# Redesigning a three-helix minibinder against ClpS

The target is ClpS, the ATP-dependent Clp protease adapter protein, which delivers certain proteins to the Clp protease for degradation. The sequence used here may be only one domain of it.

Target sequence: MTEHGFADVADPVVAPAKEKQKKRENKKQPRYNVILWDDDDHSYDYVIGMMRKLFGHTIDRGFVIARQVDSQGKAICLTTTMEHAELKRDQIHAFGKDRHIDRCKGSMKATIEPAPGE

The binder is a 70-residue minibinder, built mainly from three helices.

Starting design: SVEELREILEALKEQAEKEPEFQEEFEKLIKEIEDVLENVDDEDEARKRFNKKLKEHFNLLEEVEKAAAQ

The two are predicted to dock like this:
Amino acid sequence: MTEHGFADVADPVVAPAKEKQKKRENKKQPRYNVILWDDDDHSYDYVIGMMRKLFGHTIDRGFVIARQVDSQGKAICLTTTMEHAELKRDQIHAFGKDRHIDRCKGSMKATIEPAPGE
Amino acid sequence: SVEELREILEALKEQAEKEPEFQEEFEKLIKEIEDVLENVDDEDEARKRFNKKLKEHFNLLEEVEKAAAQ
Repeated sequence: MTEHGFADVADPVVAPAKEKQKKRENKKQPRYNVILWDDDDHSYDYVIGMMRKLFGHTIDRGFVIARQVDSQGKAICLTTTMEHAELKRDQIHAFGKDRHIDRCKGSMKATIEPAPGE
Repeated sequence: SVEELREILEALKEQAEKEPEFQEEFEKLIKEIEDVLENVDDEDEARKRFNKKLKEHFNLLEEVEKAAAQ
């Protein structure tokens, strides 16, 4: 009856980027993902820079996010409380055009969604 | 612009110091990006080549990390 049928090909347990989550918030709130959506007018360096400036992500973390946006159409930037996620979504929308690429016309799009229960 | 790309380059240098296991790969990337920024005058082409080098580098690191995790 006991099944140890896990393939040792690990389903990647998402490394907890949440280690940077504020400790002062001990509430059992629903968590929200900040979703960044693909856009033809923004390049990897734009996304990497935005992730650094708005979320404090490292360059490699920003690249992973940019690659997911490019390959999957969207990526999660942060998992946090609803109000914090709304702030970050709004910050992405206000970030502005890629000020170093003239063909870029505006900010990328972001949404929030409930995260799977943790 | 080239200045924003240089900001990312400087952050790559800082990250390379934090991850000595991959420092040789980061230094190679850094040198390749410096070559792009010094030799490519067209900003759009420089950004295109910059982003290509980033993709190649981080794809390589991902494969190394997967091998190390196995």

The model cannot place this starting design on ClpS with any confidence, so there is no trustworthy list of contacts to begin from. Everything below, structures and outcomes alike, is computed; nobody has measured binding for any of these designs.

Each step changes one or two binder residues in the best design so far, the baseline.

## Step 1: Q15L

Q15 sits in the binder's helix 1. The mutation swaps a polar side chain for a greasy one of similar length. What Q15 touches at this stage can't be said, because the baseline has no reliable pose.

Should Q15L be adopted, the target is predicted to be held about equally tightly. The baseline stays as it is. L15 has no dependable placement either, so the contacts offer no explanation.

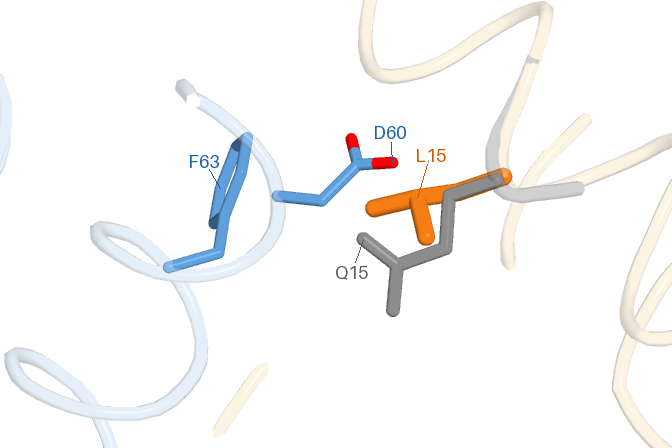
Close-up of Q15L, with the old side chain in gray, the new one in orange and the target's D60 and F63 in blue; the old binder is laid onto the new pose. These views use one predicted model apiece and draw its polar contacts as dashes; the description keeps to bonds found in a majority of the models.

## Step 2: S1Y + L54F

S1 lies in the loop at the binder's start, and L54 in helix 3. Both mutations bring in an aromatic ring, one replacing a small polar residue and the other an aliphatic one. Neither old residue has a contact that can be trusted.

Against the running best, S1Y + L54F likely loses on binding, by a clear margin, and it is dropped. The new side chains are no better placed than the old ones, so the cause stays open, as does the share each mutation has in it.

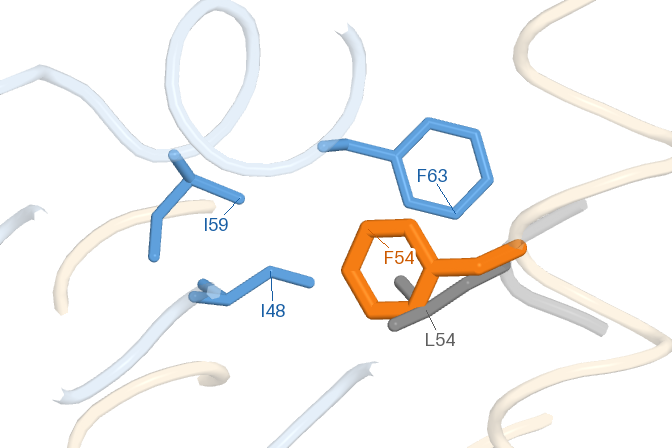
Close-up of L54F, with the target's I48, I59 and F63.

## Step 3: F26L

F26 is in helix 2. Leucine keeps the position hydrophobic but is smaller and has no ring. F26 has no reliable contacts to lose.

Against the target, F26L makes for a much better binder, according to the prediction, and it becomes the new baseline. Yet L26 itself has no steady contact with ClpS. Its benefit is therefore probably indirect, perhaps through how the binder's own helices pack, though the contacts can't confirm that.

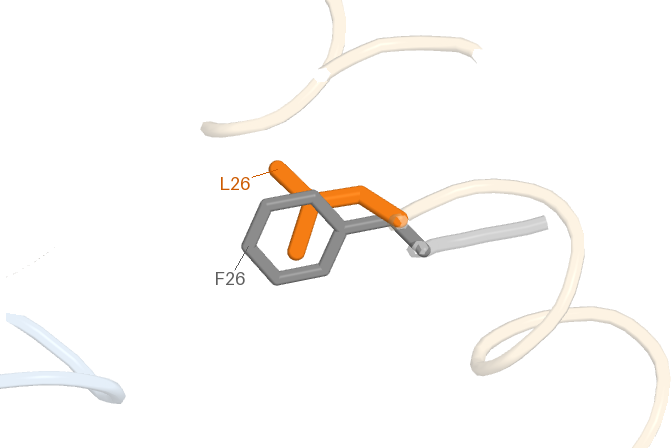
Close-up of F26L, where no target residue is close enough to be drawn.

## Step 4: A16V + V64A

A16, in helix 1, has no steady target contact. V64, in helix 3, packs against the target's D60. One mutation adds bulk and the other removes it.

Should A16V + V64A be adopted, the target is predicted to be held far more weakly, so the baseline stands. Neither V16 nor A64 makes steady contact. Around them, F58 leaves R67 for D60, L61 loses F63, and E65 loses its backbone hydrogen bond to D60, while Q15 picks up packing on D60 and N59 a hydrogen bond to R67. Alanine is probably too short to fill V64's place, but A16V may share the blame.

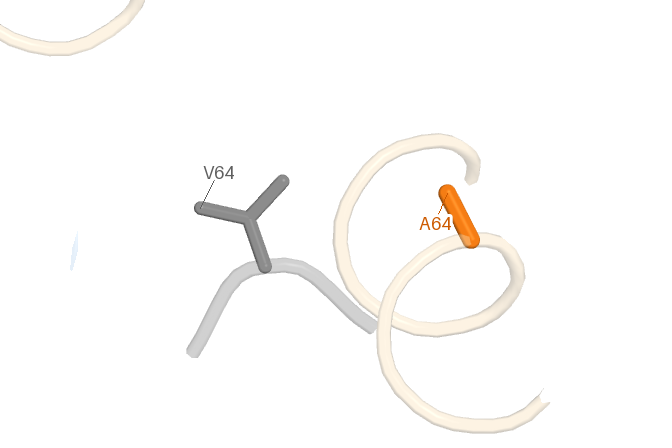
Close-up of V64A, with the old binder laid onto the new pose and no target residue close enough to be drawn.

## Step 5: L54F + E65N

Both positions are in helix 3. L54 packs on the target's F63. E65 packs on D60, R61 and V64, forms a salt bridge with R61, and hydrogen-bonds to D60 through its backbone.

Against the running best, L54F + E65N likely ties on binding, and the baseline is kept. F54 reaches I48 and I59 as well as F63. N65 keeps the backbone hydrogen bond and the packing on D60 and V64, but being uncharged it has no salt bridge with R61. Q15 also gains a hydrogen bond to the backbone of I59. Gains and losses may cancel here, though the pair can't be separated.

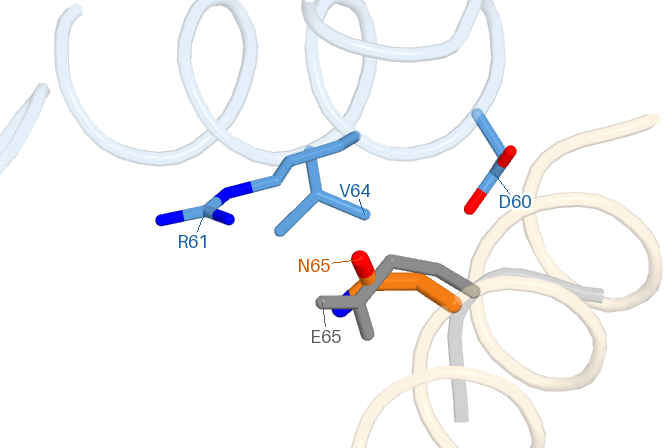
Close-up of E65N, with the target's D60, R61 and V64.

## Step 6: F50K

F50, in helix 3, packs against the target's D45. The mutation trades an aromatic ring for a flexible, positively charged chain, next to an acidic residue.

Against the target, F50K makes for a much worse binder in the model's view, and the baseline is unchanged. K50 has no confident placement. The possible attraction to D45 evidently doesn't make up for the lost hydrophobic ring.

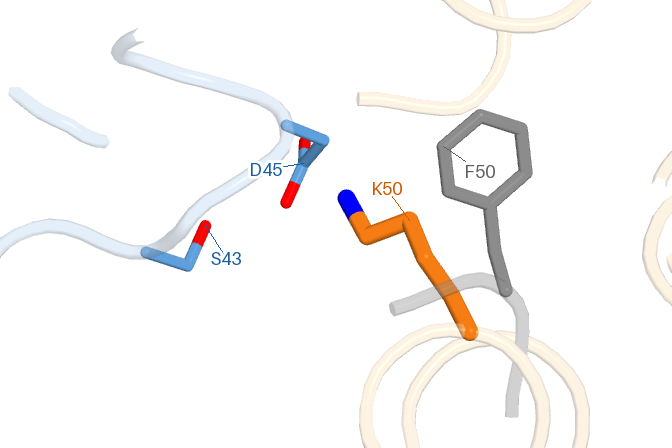
Close-up of F50K, laid onto the earlier design's pose, with the target's S43 and D45.

## Step 7: N51K

N51 is the next residue along helix 3. It packs on the target's Y44 and D45, and its side chain hydrogen-bonds to D45, both to the backbone and to the side chain. Lysine is longer and positively charged.

Should N51K be adopted, the target is expected to be held far more weakly, so it is not carried forward. The confident pose is gone, and K51's contacts with it. Asparagine's compact polar group seems to suit this spot in a way that a long charged chain does not.

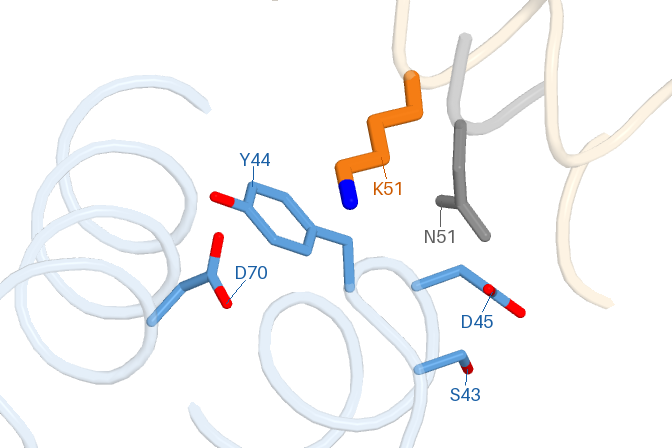
Close-up of N51K, with the target's S43, Y44, D45 and D70.

## Step 8: L5I + V64F

L5, in helix 1, packs on the target's D45, and V64 in helix 3 packs on D60. The first mutation only moves a branch of the side chain; the second puts a large ring in place of a small side chain.

Against the running best, L5I + V64F likely loses on binding, and by a wide margin. The baseline remains. I5 no longer makes steady contact, while F64 still packs on D60. The binder's E4 now comes close to D45, where like charges should repel, although E7 pairs with R52 and Q15 hydrogen-bonds to the backbone of I59. Which mutation does the harm can't be told.

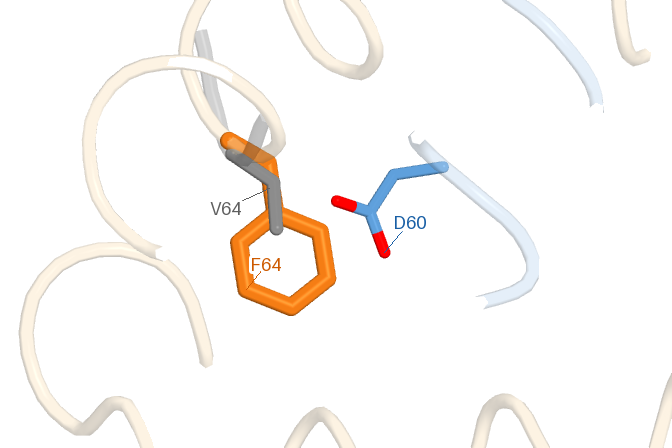
Close-up of V64F, with the target's D60.

## Step 9: E7Y + F58L

E7, in helix 1, forms a salt bridge with the target's K53. F58, in helix 3, packs on F63 and R67. The mutations replace a charge with an aromatic ring, and a ring with an aliphatic chain.

Against the target, E7Y + F58L makes for a much worse binder, by prediction, and the baseline stays. The whole pose shifts. Y7 packs on R52, and L58 holds F63 and R67 while adding Y44. E4 takes over a salt bridge with K53, L12 moves from I59 to F63, N51 trades Y44 for S43, and L54 loses F63. Tyrosine can't replace E7's charge, but with the pose moving, neither mutation can be singled out.

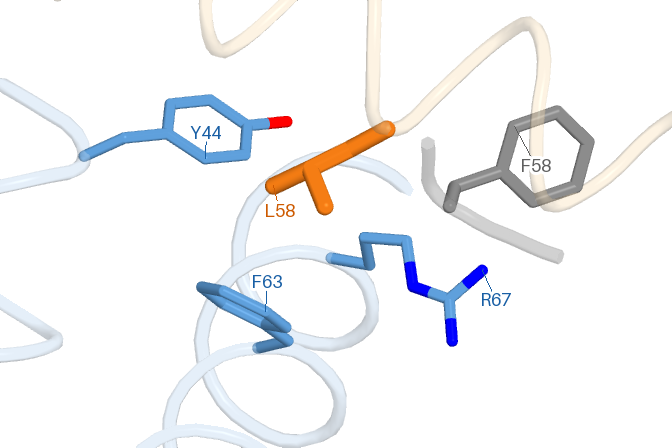
Close-up of F58L, with the target's Y44, F63 and R67.

## Step 10: E43T + N51G

E43, at the start of helix 3, packs on and hydrogen-bonds to the target's H100. N51 has the contacts with Y44 and D45 described in step 7. Threonine is shorter and uncharged; glycine has no side chain at all.

Should E43T + N51G be adopted, the target is predicted to be held far more weakly, and the mutations are set aside. Neither new residue has a confident placement. Glycine can't make N51's side-chain hydrogen bonds, which may be part of the reason, but E43T is not cleared.

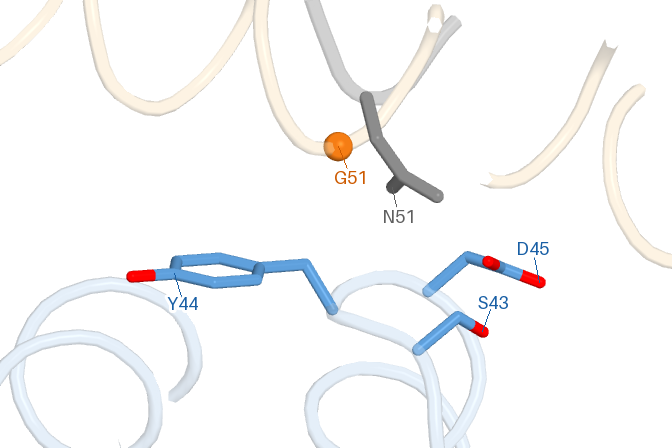
Close-up of N51G, with the target's S43, Y44 and D45.

## Step 11: S1T + E65Q

S1 just grazes the target's H100. E65 has the contacts given in step 5, including the salt bridge with R61. Glutamine matches glutamate in size but lacks its charge.

Against the running best, S1T + E65Q likely loses on binding, plainly though not drastically, so the baseline holds. T1 makes only slight contact with R99 and H100. Q65 keeps the backbone hydrogen bond and all the packing, losing only the salt bridge. That missing charge is a reasonable suspect, with S1T as a possible contributor.

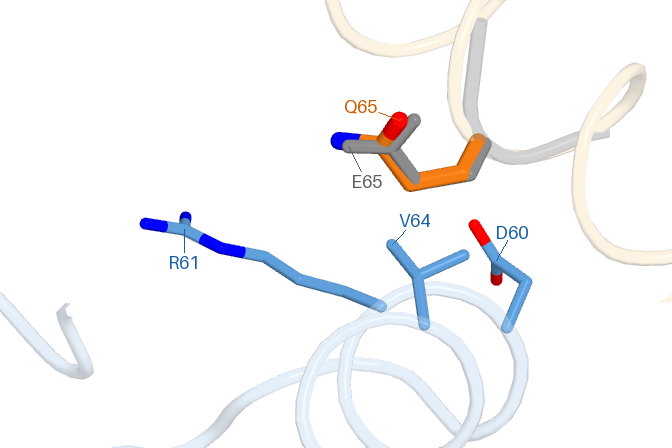
Close-up of E65Q, with the target's D60, R61 and V64.

## Step 12: Q15L, on the current baseline

The mutation from step 1 returns, now with a pose to read. Q15 hydrogen-bonds to the target's D60.

Against the target, Q15L makes for an essentially unchanged binder, as modelled, and Q15 is retained. L15 packs on D60 but can't hydrogen-bond to it. Packing may roughly offset the lost polar contact.

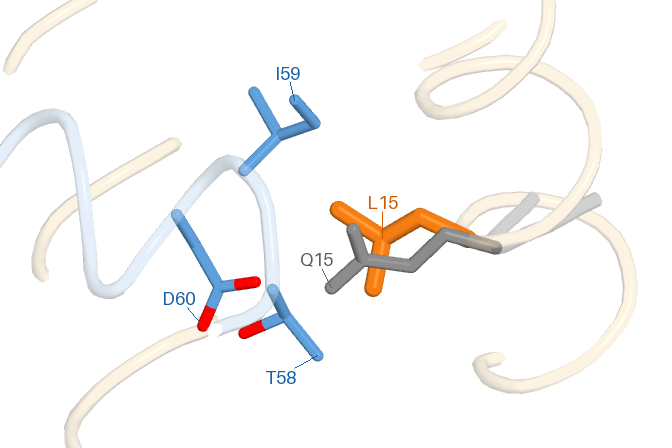
Close-up of Q15L, with the target's T58, I59 and D60.

## Step 13: I8L + E65D

I8, in helix 1, packs on the target's D45, I48 and I59. E65 still has its packing, backbone hydrogen bond and salt bridge. Both mutations are conservative: one reshapes a hydrophobic side chain, the other shortens an acidic one.

Should I8L + E65D be adopted, the target is predicted to be held more tightly, and the pair becomes the new baseline. L8 keeps D45 and I48 but not I59, and A11 loses I59 too. D65 keeps every contact of E65, though its charge now sits close to that of D60. Q15 adds packing on D60. The contacts don't clearly account for the gain, and the two mutations can't be told apart.

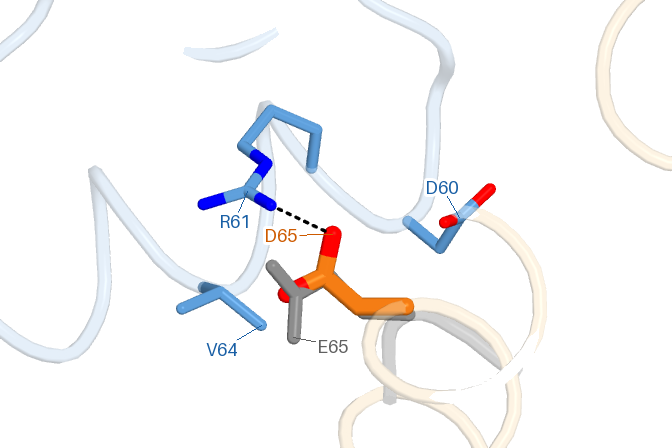
Close-up of E65D, with the target's D60, R61 and V64.

## Step 14: V64L

V64 packs on the target's D60. Leucine is slightly larger and equally greasy.

Against the running best, V64L likely loses on binding, by a plain margin, and V64 stays. L64 still packs on D60, and L8 and A11 both gain I59, but Q15 loses its packing on D60. The extra bulk may disturb the neighborhood of D60.

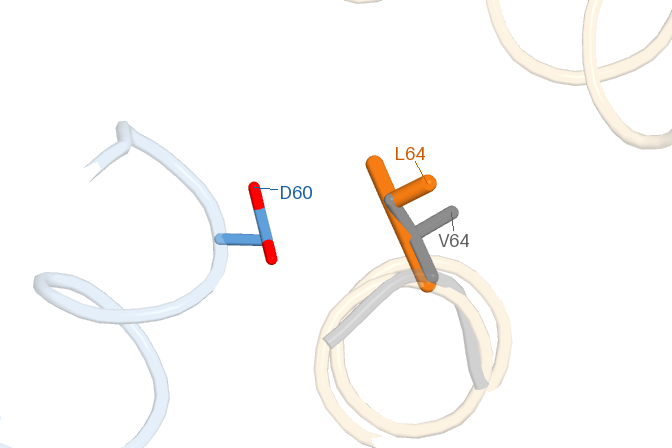
Close-up of V64L, with the target's D60.

## Step 15: L5K + D65F

L5 packs on the target's D45. D65 packs on D60, R61 and V64, pairs with R61, and hydrogen-bonds to D60 through its backbone. The mutations put a positive charge in a greasy position and a greasy ring in a charged one.

Against the target, L5K + D65F makes for a much worse binder, the model suggests, and the baseline stands. Neither new residue is confidently placed. Phenylalanine can't form the salt bridge with R61, and lysine gives up L5's hydrophobic character; either could matter.

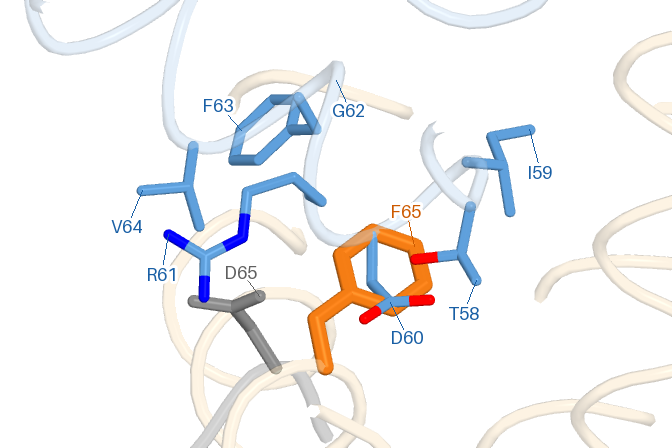
Close-up of D65F, laid onto the earlier design's pose, with the target's T58, I59, D60, R61, G62, F63 and V64.

## Step 16: F58A + D65E

F58 packs on the target's F63 and R67. D65 has the contacts listed in step 15, with its charge near D60. One mutation cuts a large ring down to a methyl group; the other restores the longer acid.

Should F58A + D65E be adopted, the target is expected to be held more tightly, and the pair is carried forward. A58 still packs on F63 and R67 despite its size. E65 keeps the salt bridge and backbone hydrogen bond without the close like charge at D60. That relief may help, but F58A could equally be responsible.

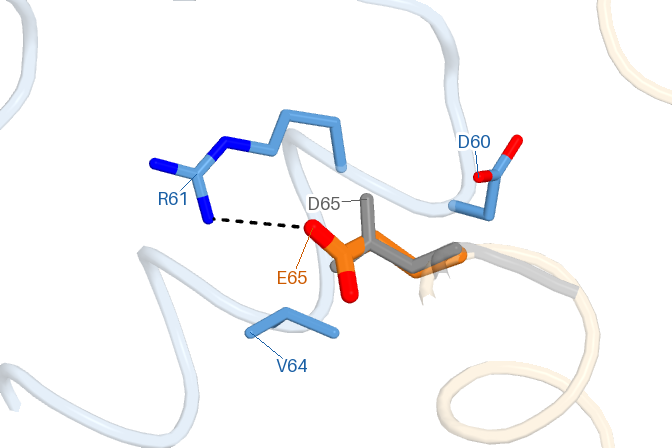
Close-up of D65E, with the target's D60, R61 and V64.

## Step 17: D41E + N59T

D41, in the loop before helix 3, has no steady target contact. N59, in helix 3, only brushes the target's R67. Both replacements are mild.

Against the running best, D41E + N59T likely ties on binding, and the baseline is kept. E41 still makes no steady contact, and T59 touches R67 as lightly as N59 did. With so little at stake at either position, a tie is unsurprising.

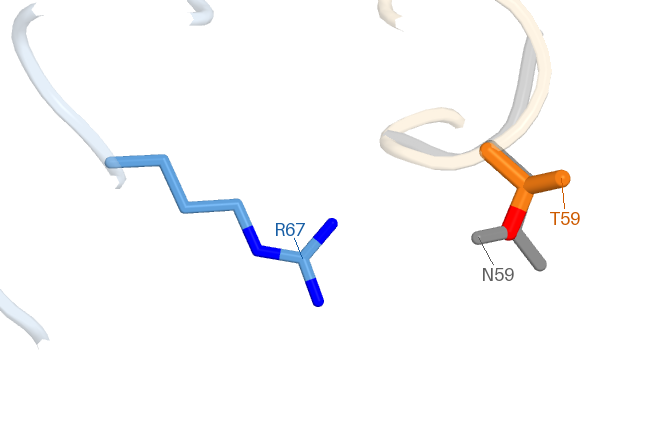
Close-up of N59T, with the target's R67.

## The best design

The best design is the one reached at step 16. It differs from the start by F26L, I8L and F58A, with position 65 back to glutamate, and it is predicted to bind far better than the start, in a confident pose.

Final design: SVEELRELLEALKEQAEKEPEFQEELEKLIKEIEDVLENVDDEDEARKRFNKKLKEHANLLEEVEKAAAQ

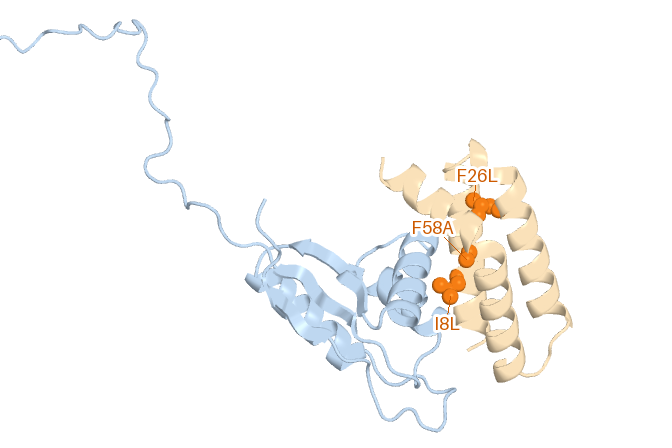
The whole final complex, with the target in pale blue, the binder in pale orange and the side chains that differ from the start as orange spheres.

## What ClpS wants from a binder

The predictions favor a binder that meets ClpS with helices 1 and 3. In helix 3, F50 and N51 stand out around the target's D45. Position 50 favors an aromatic ring over lysine. Position 51 favors asparagine, which both packs and hydrogen-bonds; lysine fails there alone, and glycine fails alongside E43T.

Near D60, position 64 favors valine. Leucine alone is worse, and alanine and phenylalanine both appear in much weaker pairs. Position 65 favors an acid that can pair with R61, preferably without crowding D60. The evidence is softer here, since every change came with another and the asparagine pair tied.

Helix 1 supplies L5 and L8 against D45, where greasy side chains look suitable, though neither was tested alone. Position 15 tolerates glutamine or leucine. Position 58 accepts alanine against F63 and R67, so a large side chain isn't required.

The final pose also has charged pairs that were never tested: R47 with D45 and D98, E4 with R99, and E62 with R67. They are sensible to keep. What to avoid is lysine at 50 or 51 and extra bulk at 64. F26L adds a last lesson: a residue that never steadily touches the target can still matter greatly to the predicted binding.